# Reading an antibody interface with ClpS

The target is the bacterial ATP-dependent Clp protease adapter protein ClpS: MQTKKSSQTKIKIKDFKPNLFKVLLLNDDVTTMDFVVMILINVFNKNQDEAINLMLKIHELGSAVCGIYTKDIAQTKQMEVINLAKKFGFPLKCILKEE

The starting binder is an antibody Fv, with heavy (HC) and light (LC) chains: VH: EVQLVESGGGLVQPGGSLRLSCAASGFLFFIYRMNWVRQAPGKGLEWVGEIKIKYAGSTTHYAESVKGRFTISRDDSKNSLYLQMNSLKTEDTAVYYCARQDEYSYIIRNKRDLEFPWGQGTTVTVSS VL: DIVMTQTPLSLSVTPGQPASISCKSSQSLLNSYGRTALNWVLQKPGQSPQRLIYEVSNRDSGVPDRFSGSGSGTDFTLKISRVEAEDVGVYYCMQTLGYLTFGQGTKLEIK

Computed backbone of the complex, before any changes:
Amino acid sequence: MQTKKSSQTKIKIKDFKPNLFKVLLLNDDVTTMDFVVMILINVFNKNQDEAINLMLKIHELGSAVCGIYTKDIAQTKQMEVINLAKKFGFPLKCILKEE
Amino acid sequence: EVQLVESGGGLVQPGGSLRLSCAASGFLFFIYRMNWVRQAPGKGLEWVGEIKIKYAGSTTHYAESVKGRFTISRDDSKNSLYLQMNSLKTEDTAVYYCARQDEYSYIIRNKRDLEFPWGQGTTVTVSS
Amino acid sequence: DIVMTQTPLSLSVTPGQPASISCKSSQSLLNSYGRTALNWVLQKPGQSPQRLIYEVSNRDSGVPDRFSGSGSGTDFTLKISRVEAEDVGVYYCMQTLGYLTFGQGTKLEIK
């Protein structure tokens, strides 16, 4: 029964809703499962079972959402993946999608 | 680099027990199925058993010739595979190998994930 | 269990000549994803087994292209186009569709 005051109270209500971004990993034929699982654990804080589940989704569906964050955090996660993939020589792609 | 190193082989009398270990390094042990394979002197390769990953329930399966006497276990925190051998018979005399097998070969396209590395083997002799 | 039957069990080859090893499985090795779980393994004298070929025809890294695999369903062949001295050893077919099973082995020698 609670209603929002959006037009009148500009600093109290409307300014609190940050845009959220999905961070996705994309499947490819070169990146190893070991590396994908490592990324999911170390960058996205997944446990072993969650990491295996998401790795299988990436392979079967072509991509999977690995986390949802504010824009700043999502970009940081994306850059961490890109840097690790370059370091280990993998073409793993990581994209952002606004939710 | 991927390495598998077996240990624990030796001479044991019939009816005795022995525990083999396989130490793994260079890969994420917890995402791979593991196998024990043996080779009696002058004979071919014989599968002993397998253990699946924890995500798949750590389920074990055994060759009929060892069922009820041998137990396979794994410790993912130590990257180690084990074979407990009880009620040993002279026909269990063999070199015992551990071998890594991918769990998801039906999905996987990467050659490195599909590799099938073998250890160097450890010798078990069951003799009076 | 899936039974694997190899022929011949022994093979003596003049260097530079071809060799062919046959393997027959007791059932199809084709899985529901269209991949055939047939492998070839070489055990050189005094060494551990090492896989040469997976999924019928794919060579593992470092395996010379004189090795080729073929076949489908239940009938498979390993060919060596020109045998070299380093190819000596015992060749096994191995299936990974079910619990691992191996052919009896084919001992390759140079005559």
């Amino acid at each position: 029964m609670q209603t929002k005051k959006s037009s009148q109270t500009k600093i109290k209500i409307k300014d609190f809703k940050p845009n959220l971004f999905k961070v996705l990993l994309l499947n490819d034929d070169v990146t190893t499962m070991d590396f994908v699982v490592m990324i999911l654990i170390n960058v996205f804080n997944k446990n072993q079972d969650e990491a295996i589940n998401l790795m299988l989704k990436i392979h079967e569906l072509g991509s999977a959402v690995c986390g949802i964050y504010t824009k700043d955090i999502a970009q940081t996660k994306q850059m961490e993946v890109i840097n690790l993939a370059k370091k280990f020589g993998f073409p793993l792609k990581c994209i952002l999608k606004e939710e | 680099e991927v390495q598998l190193v077996e240990s624990g082989g030796g001479l044991v009398q019939p009816g005795g027990s022995l525990r083999l270990s396989c130490a793994a390094s260079g890969f994420l042990f917890f995402i791979y199925r593991m196998n024990w394979v043996r080779q009696a002197p002058g004979k071919g390769l014989e599968w002993v058993g397998e253990i699946k990953i924890k995500y798949a329930g750590s389920t074990t399966h055994y060759a009929e010739s060892v069922k009820g006497r041998f137990t396979i276990s794994r410790d993912d925190s130590k990257n180690s595979l084990y074979l407990q051998m009880n009620s040993l018979k002279t026909e269990d005399t063999a070199v015992y190998y551990c071998a890594r097998q991918d769990e998801y070969s039906y999905i996987i396209r990467n050659k490195r994930d599909l590799e099938f590395p073998w250890g160097q083997g450890t010798t078990v002799t069951v003799s009076s | 269990d899936i039974v694997m039957t190899q022929t011949p069990l022994s093979l003596s080859v003049t260097p530079g000549q071809p060799a062919s090893i046959s393997c027959k499985s007791s059932q199809s090795l084709l899985n529901s994803y269209g991949r055939t779980a047939l492998n070839w393994v070489l055990q050189k004298p005094g060494q551990s087994p090492q896989r040469l070929i997976y999924e019928v025809s794919n060579r593992d890294s470092g395996v010379p292209d004189r090795f080729s695999g073929s076949g489908s369903g239940t009938d498979f062949t390993l060919k060596i186009s020109r045998v070299e001295a380093e190819d000596v050893g015992v060749y096994y077919c191995m299936q990974t569709l079910g619990y691992l099973t191996f052919g009896q082995g084919t001992k390759l020698e140079i005559k």

The site is largely helical. ClpS Met33, Val37, Ile52 and Leu56 offer hydrophobic surface, alongside polar Thr32, Asp34, Asp49 and Asn53, and all three HC binding loops (CDRs) reach it. Numbering is sequential along each chain. Binder residues carry the HC prefix, and the others belong to ClpS.

Every structure and outcome here comes from computation, not measurement.

## Round 1

HC Tyr104, in CDR-H3, rests against ClpS Ile52 and Leu56. What happens when HC Y104M trades its ring for a flexible chain?

Prediction: The variant ranks about the same, and the start remains the running best. Methionine keeps both contacts and adds Met33 and Met55, so touching more residues is apparently not enough.

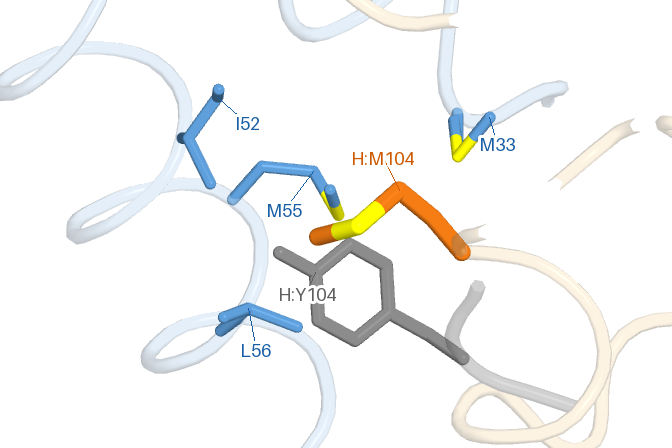
HC Y104M beside ClpS Met33, Ile52, Met55 and Leu56, with the old side chain gray, the new one orange and target residues blue. Each close-up shows one of several predicted models, with close polar atoms joined by dashes; only those that persist from model to model count as bonds in the text.

## Round 2

In CDR-H1, HC Phe27 grazes Asp34, while HC Ile31 contacts Met33, Asp34 and Ile52. In CDR-H3, HC Ile108 meets Met33. How do HC F27M, I31D and I108T fare together?

Prediction: They rank far lower, with no reliable pose. A carboxylate beside acidic Asp34 and less hydrophobic cover for Met33 are plausible causes, though neither is isolated.

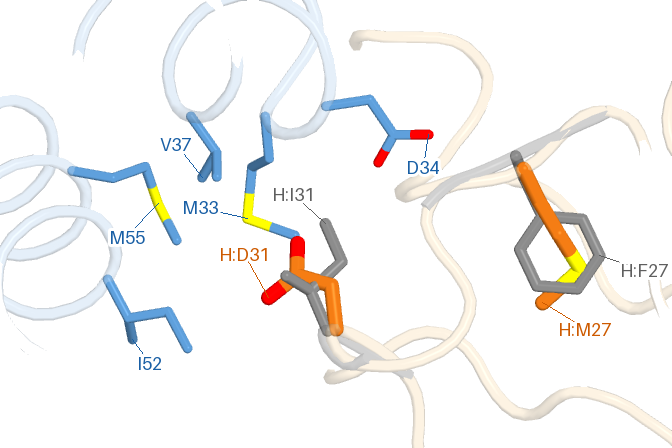
HC I31D and F27M, laid onto the earlier pose, near ClpS Met33, Asp34 and Ile52.

## Round 3

HC Leu28, in CDR-H1, lies against Asp34 and Val37. What does the larger ring of HC L28F do?

Prediction: It is predicted to impair binding severely. The antibody cannot be placed with confidence, perhaps because this spot has little room for a rigid ring.

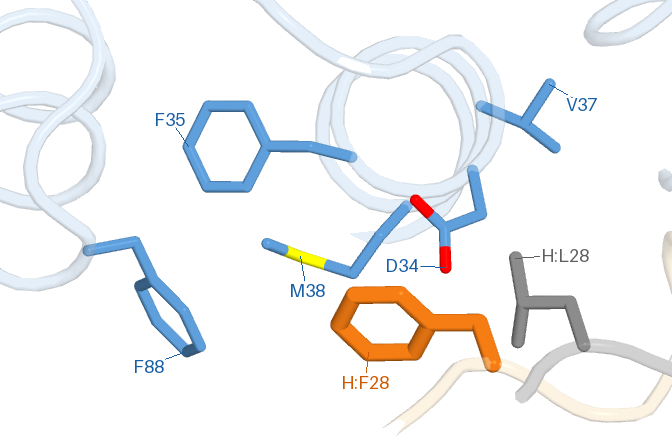
HC L28F near ClpS Asp34, Val37 and Met38.

## Round 4

Return to HC Tyr104, against Ile52 and Leu56. What if HC Y104F removes only its hydroxyl?

Prediction: This is a far better predicted binder and becomes the running best. The ring contacts Met33, Ile52, Met55 and Leu56, while HC Leu28 gains Met38 and HC Tyr55 gains Leu56. Methionine reaches the same patch without benefit, which suggests a preference for an aromatic ring with no hydroxyl to bury.

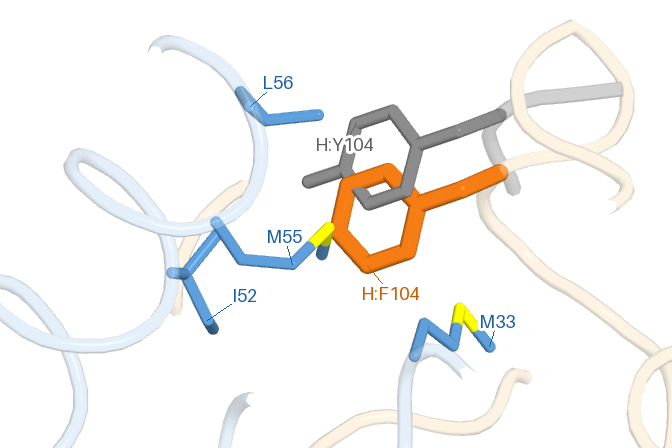
HC Y104F among ClpS Met33, Ile52, Met55 and Leu56.

## Round 5

HC Leu28 now touches Asp34, Val37 and Met38. How does HC L28D, similar in shape but charged, compare?

Prediction: It ranks far below the running best and yields no dependable pose. Aspartate probably gives up hydrophobic packing while repelling Asp34.

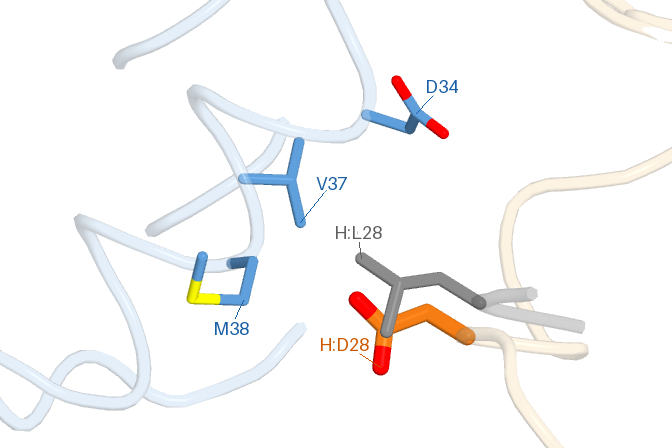
HC L28D beside ClpS Asp34, Val37 and Met38.

## Round 6

HC Tyr55, in CDR-H2, contacts Asp49, Ile52 and Leu56 and hydrogen-bonds to Asn53. In CDR-H3, HC Ile107 touches Leu56, and HC Asp113 lies on Thr32 and Met33, bonding to the latter's backbone. What follows from HC Y55H, I107L and D113N?

Prediction: The trio is predicted to improve binding and joins the running best. HC His55 keeps Asp49, Ile52 and the Asn53 bond, HC Leu107 keeps Leu56, and HC Asn113 has no stable contact. Asp34 gains a bond to the HC Leu28 backbone and contact with HC Tyr32. Removing negative charge near Asp34 may help, but no single mutation can claim the credit.

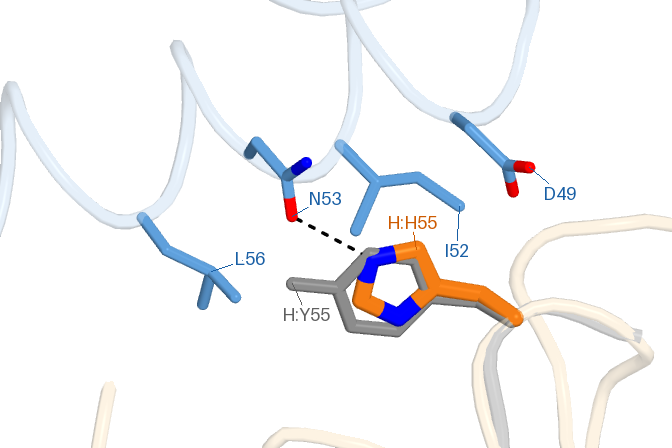
HC Y55H near ClpS Asp49, Ile52, Asn53 and Leu56.

## Round 7

HC Phe30, in CDR-H1, sits against Val37, Ile41, Gln48 and Ile52. HC Phe104 covers its hydrophobic patch, and HC Arg112 brushes Val30. Where do HC F30Y, F104D and R112M leave the design?

Prediction: It is a far poorer predicted binder, without a trustworthy pose. Putting charge on the hydrophobic patch is a likely cost, though the other mutations may contribute.

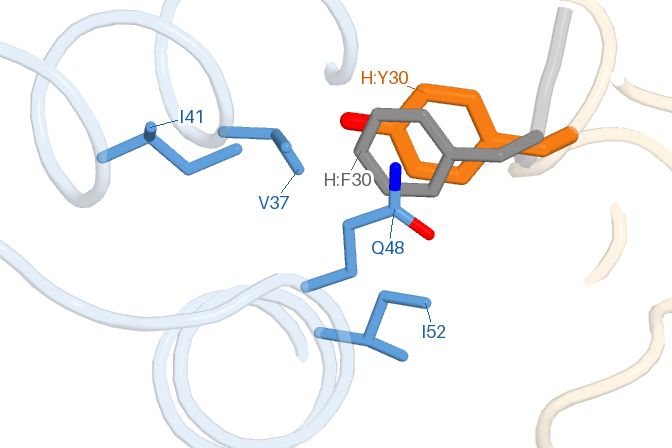
HC F30Y beside ClpS Val37, Ile41, Gln48 and Ile52.

## Round 8

HC Phe27 skims Asp34, HC His55 bonds to Asn53, and HC Asn110, in CDR-H3, just reaches Asp29. What do you expect of HC F27K, H55V and N110Y?

Prediction: They are predicted to diminish binding greatly. HC Lys27 finds no steady partner, HC Val55 keeps Asp49 and Ile52 without the Asn53 bond, and HC Tyr110 meets Val30 and Thr32. The pose shifts, and although HC Lys54 gains a salt bridge to Asp49, CDR-H1 loses contacts with Asp34 and Val37. The losses probably outweigh the gains.

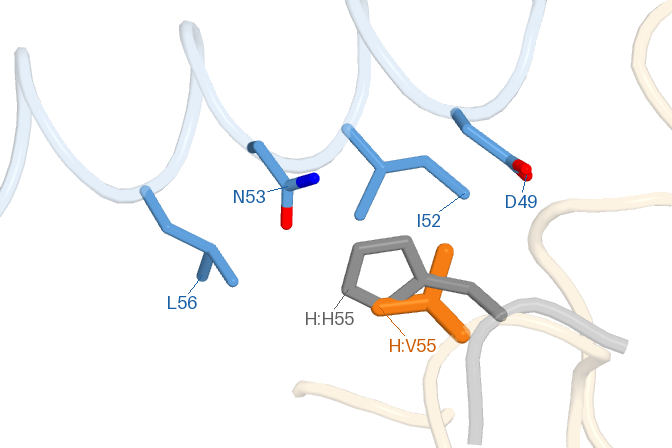
HC H55V near ClpS Asp49, Ile52 and Asn53.

## Round 9

In CDR-H3, HC Tyr106 has no lasting target contact, HC Leu107 touches Leu56, and HC Arg109 grazes Asp29. Do HC Y106F, L107V and R109Q matter?

Prediction: The ranking is essentially unchanged, so the running best stays. HC Val107 contacts His59 and bonds to it through its own backbone, HC Gln109 brushes His59, and HC Phe106 remains unengaged. One set of contacts may simply replace another.

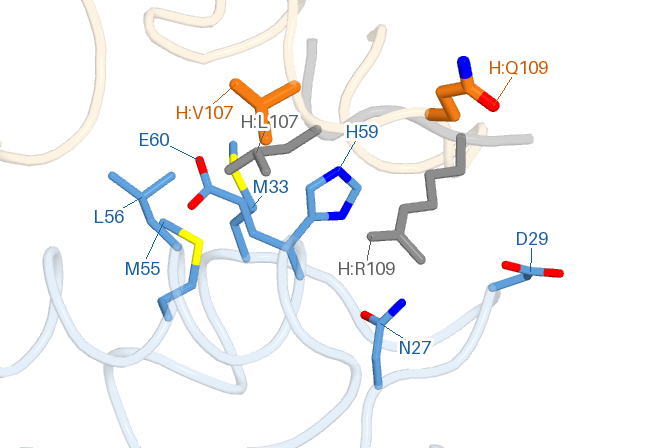
HC L107V and R109Q near ClpS Asp29, Leu56 and His59.

## Round 10

HC Leu28 contacts Asp34, Val37 and Met38, HC His55 bonds to Asn53, and HC Arg109 skims Asp29. How about HC L28H, H55Y and R109Y?

Prediction: This variant ranks far lower. HC His28 keeps its neighbors and adds a bond to Asp34, and HC Tyr109 still skims Asp29. However, the pose shifts and HC Tyr55 touches only Ile52 and Leu56. Losing the Asn53 bond or placing a polar ring against Val37 could be responsible.

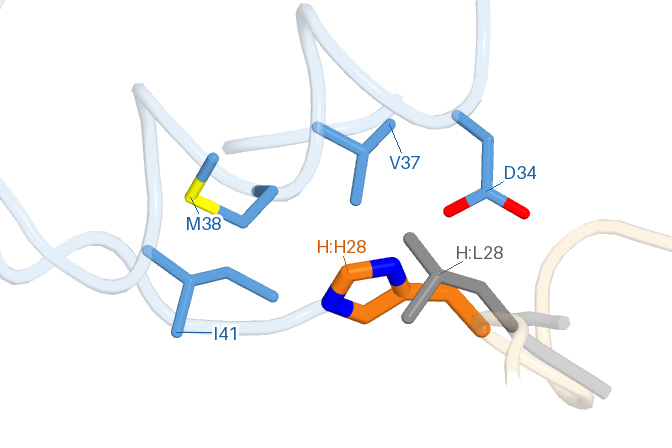
HC L28H beside ClpS Asp34, Val37, Met38 and Ile41.

## Round 11

HC Asp102, in CDR-H3, makes only glancing contact with Met33. What comes of HC D102S?

Prediction: It is predicted to boost binding and is carried forward. Serine itself still hardly reaches Met33, but HC Tyr32 gains Met33, HC Leu107 gains Glu60, and HC Asn110 bonds to the Val30 backbone. The benefit seems indirect: shedding a charge may let the loop settle against a site bearing several acids.

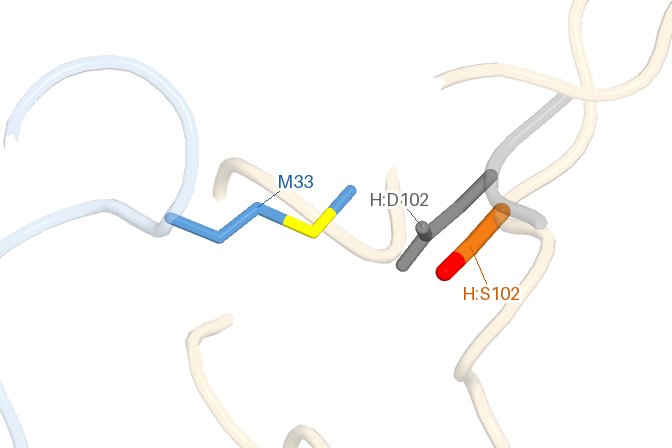
HC D102S beside ClpS Met33.

## Round 12

HC Ile108 contacts Met33, Met55 and His59. HC Asn110 bonds to the Asp29 and Val30 backbones. HC Asn113 now lies on Thr32 and Met33, bonding to Asp34 and the Met33 backbone. What do HC I108V, N110W and N113T bring?

Prediction: The result is a poorer predicted binder. HC Val108 merely grazes His59, HC Trp110 touches Thr32 without the backbone bonds, and HC Thr113 has no steady contact. Lost packing and lost hydrogen bonds may both count.

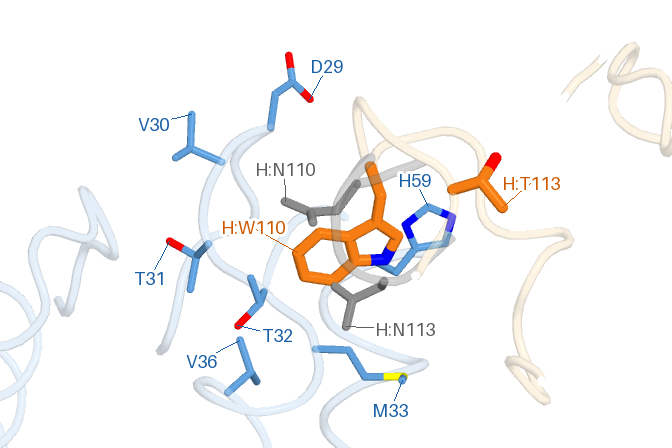
HC N110W and N113T near ClpS Asp29, Val30, Thr32 and Met33.

## Round 13

HC Tyr32, in CDR-H1, touches Met33 and bonds to Asp34, HC His55 bonds to Asn53, and HC Arg112 rests on Thr32. How do HC Y32K, H55F and R112Y compare?

Prediction: They are predicted to impair binding sharply. HC Lys32 forms a salt bridge with Asp34, HC Phe55 contacts Asp49, Ile52, Asn53 and Leu56 without hydrogen bonding, and HC Tyr112 disengages. The pose shifts, and HC Leu107 loses Leu56 and Glu60. Pairing charges apparently cannot make up for this.

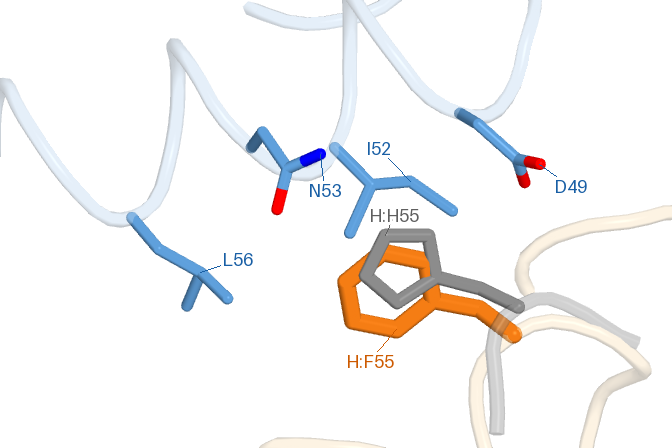
HC H55F near ClpS Asp49, Ile52, Asn53 and Leu56.

## Round 14

HC Asn113 touches Thr32 and bonds to Asp34 and the backbone of hydrophobic Met33. What does HC N113F do alone?

Prediction: It ranks lower. The ring contacts only Met33, which HC Tyr32 no longer touches. This position likely favors an amide's hydrogen bonds over nonpolar bulk.

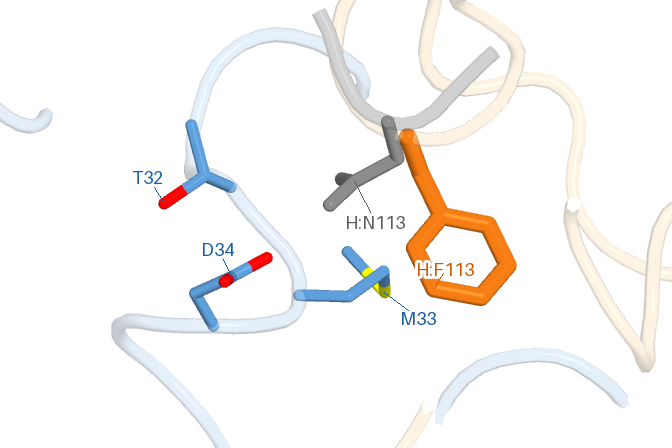
HC N113F beside ClpS Thr32, Met33 and Asp34.

## Round 15

HC His55 lies against Asp49 and Ile52 and bonds to Asn53. What is the effect of HC H55I?

Prediction: Isoleucine makes a far poorer predicted binder. It keeps Asp49 and Ile52 but cannot bond to Asn53, suggesting that the bond, perhaps together with histidine's flat shape, matters.

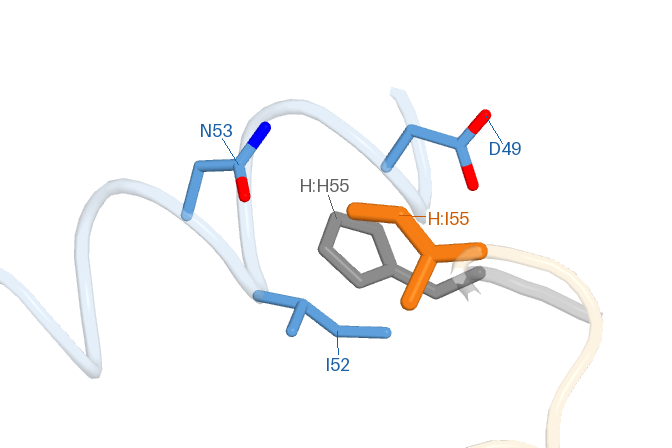
HC H55I beside ClpS Asp49, Ile52 and Asn53.

## What ClpS asks of a binder

The overall best carries HC Y55H, D102S, Y104F, I107L and D113N, with the LC unchanged. It ranks far higher than the start, and its modelled interface is confident.

Its sequence is: VH: EVQLVESGGGLVQPGGSLRLSCAASGFLFFIYRMNWVRQAPGKGLEWVGEIKIKHAGSTTHYAESVKGRFTISRDDSKNSLYLQMNSLKTEDTAVYYCARQSEFSYLIRNKRNLEFPWGQGTTVTVSS VL: DIVMTQTPLSLSVTPGQPASISCKSSQSLLNSYGRTALNWVLQKPGQSPQRLIYEVSNRDSGVPDRFSGSGSGTDFTLKISRVEAEDVGVYYCMQTLGYLTFGQGTKLEIK

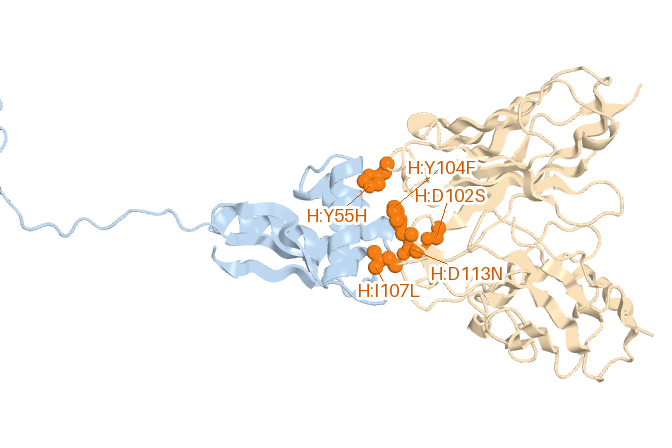
The final complex, with ClpS pale blue, the binder pale orange and side chains that differ from the start as orange spheres.

The predictions favor a hydrophobic center. Phenylalanine at HC 104 covers Met33, Ile52, Met55 and Leu56, and leucine at HC 28 suits Val37 far better than phenylalanine or aspartate. HC Phe30, HC Ile31 and HC Ile108 extend that packing, though none is tested alone.

Around the center, they favor modest polar side chains: histidine at HC 55 for Asn53, asparagine at HC 113 for Asp34 and the Met33 backbone, serine over aspartate at HC 102 and, less certainly, asparagine at HC 110 for the target's loop backbone. They argue against acids near Asp34 or the hydrophobic patch, and against trading these hydrogen bonds for nonpolar bulk.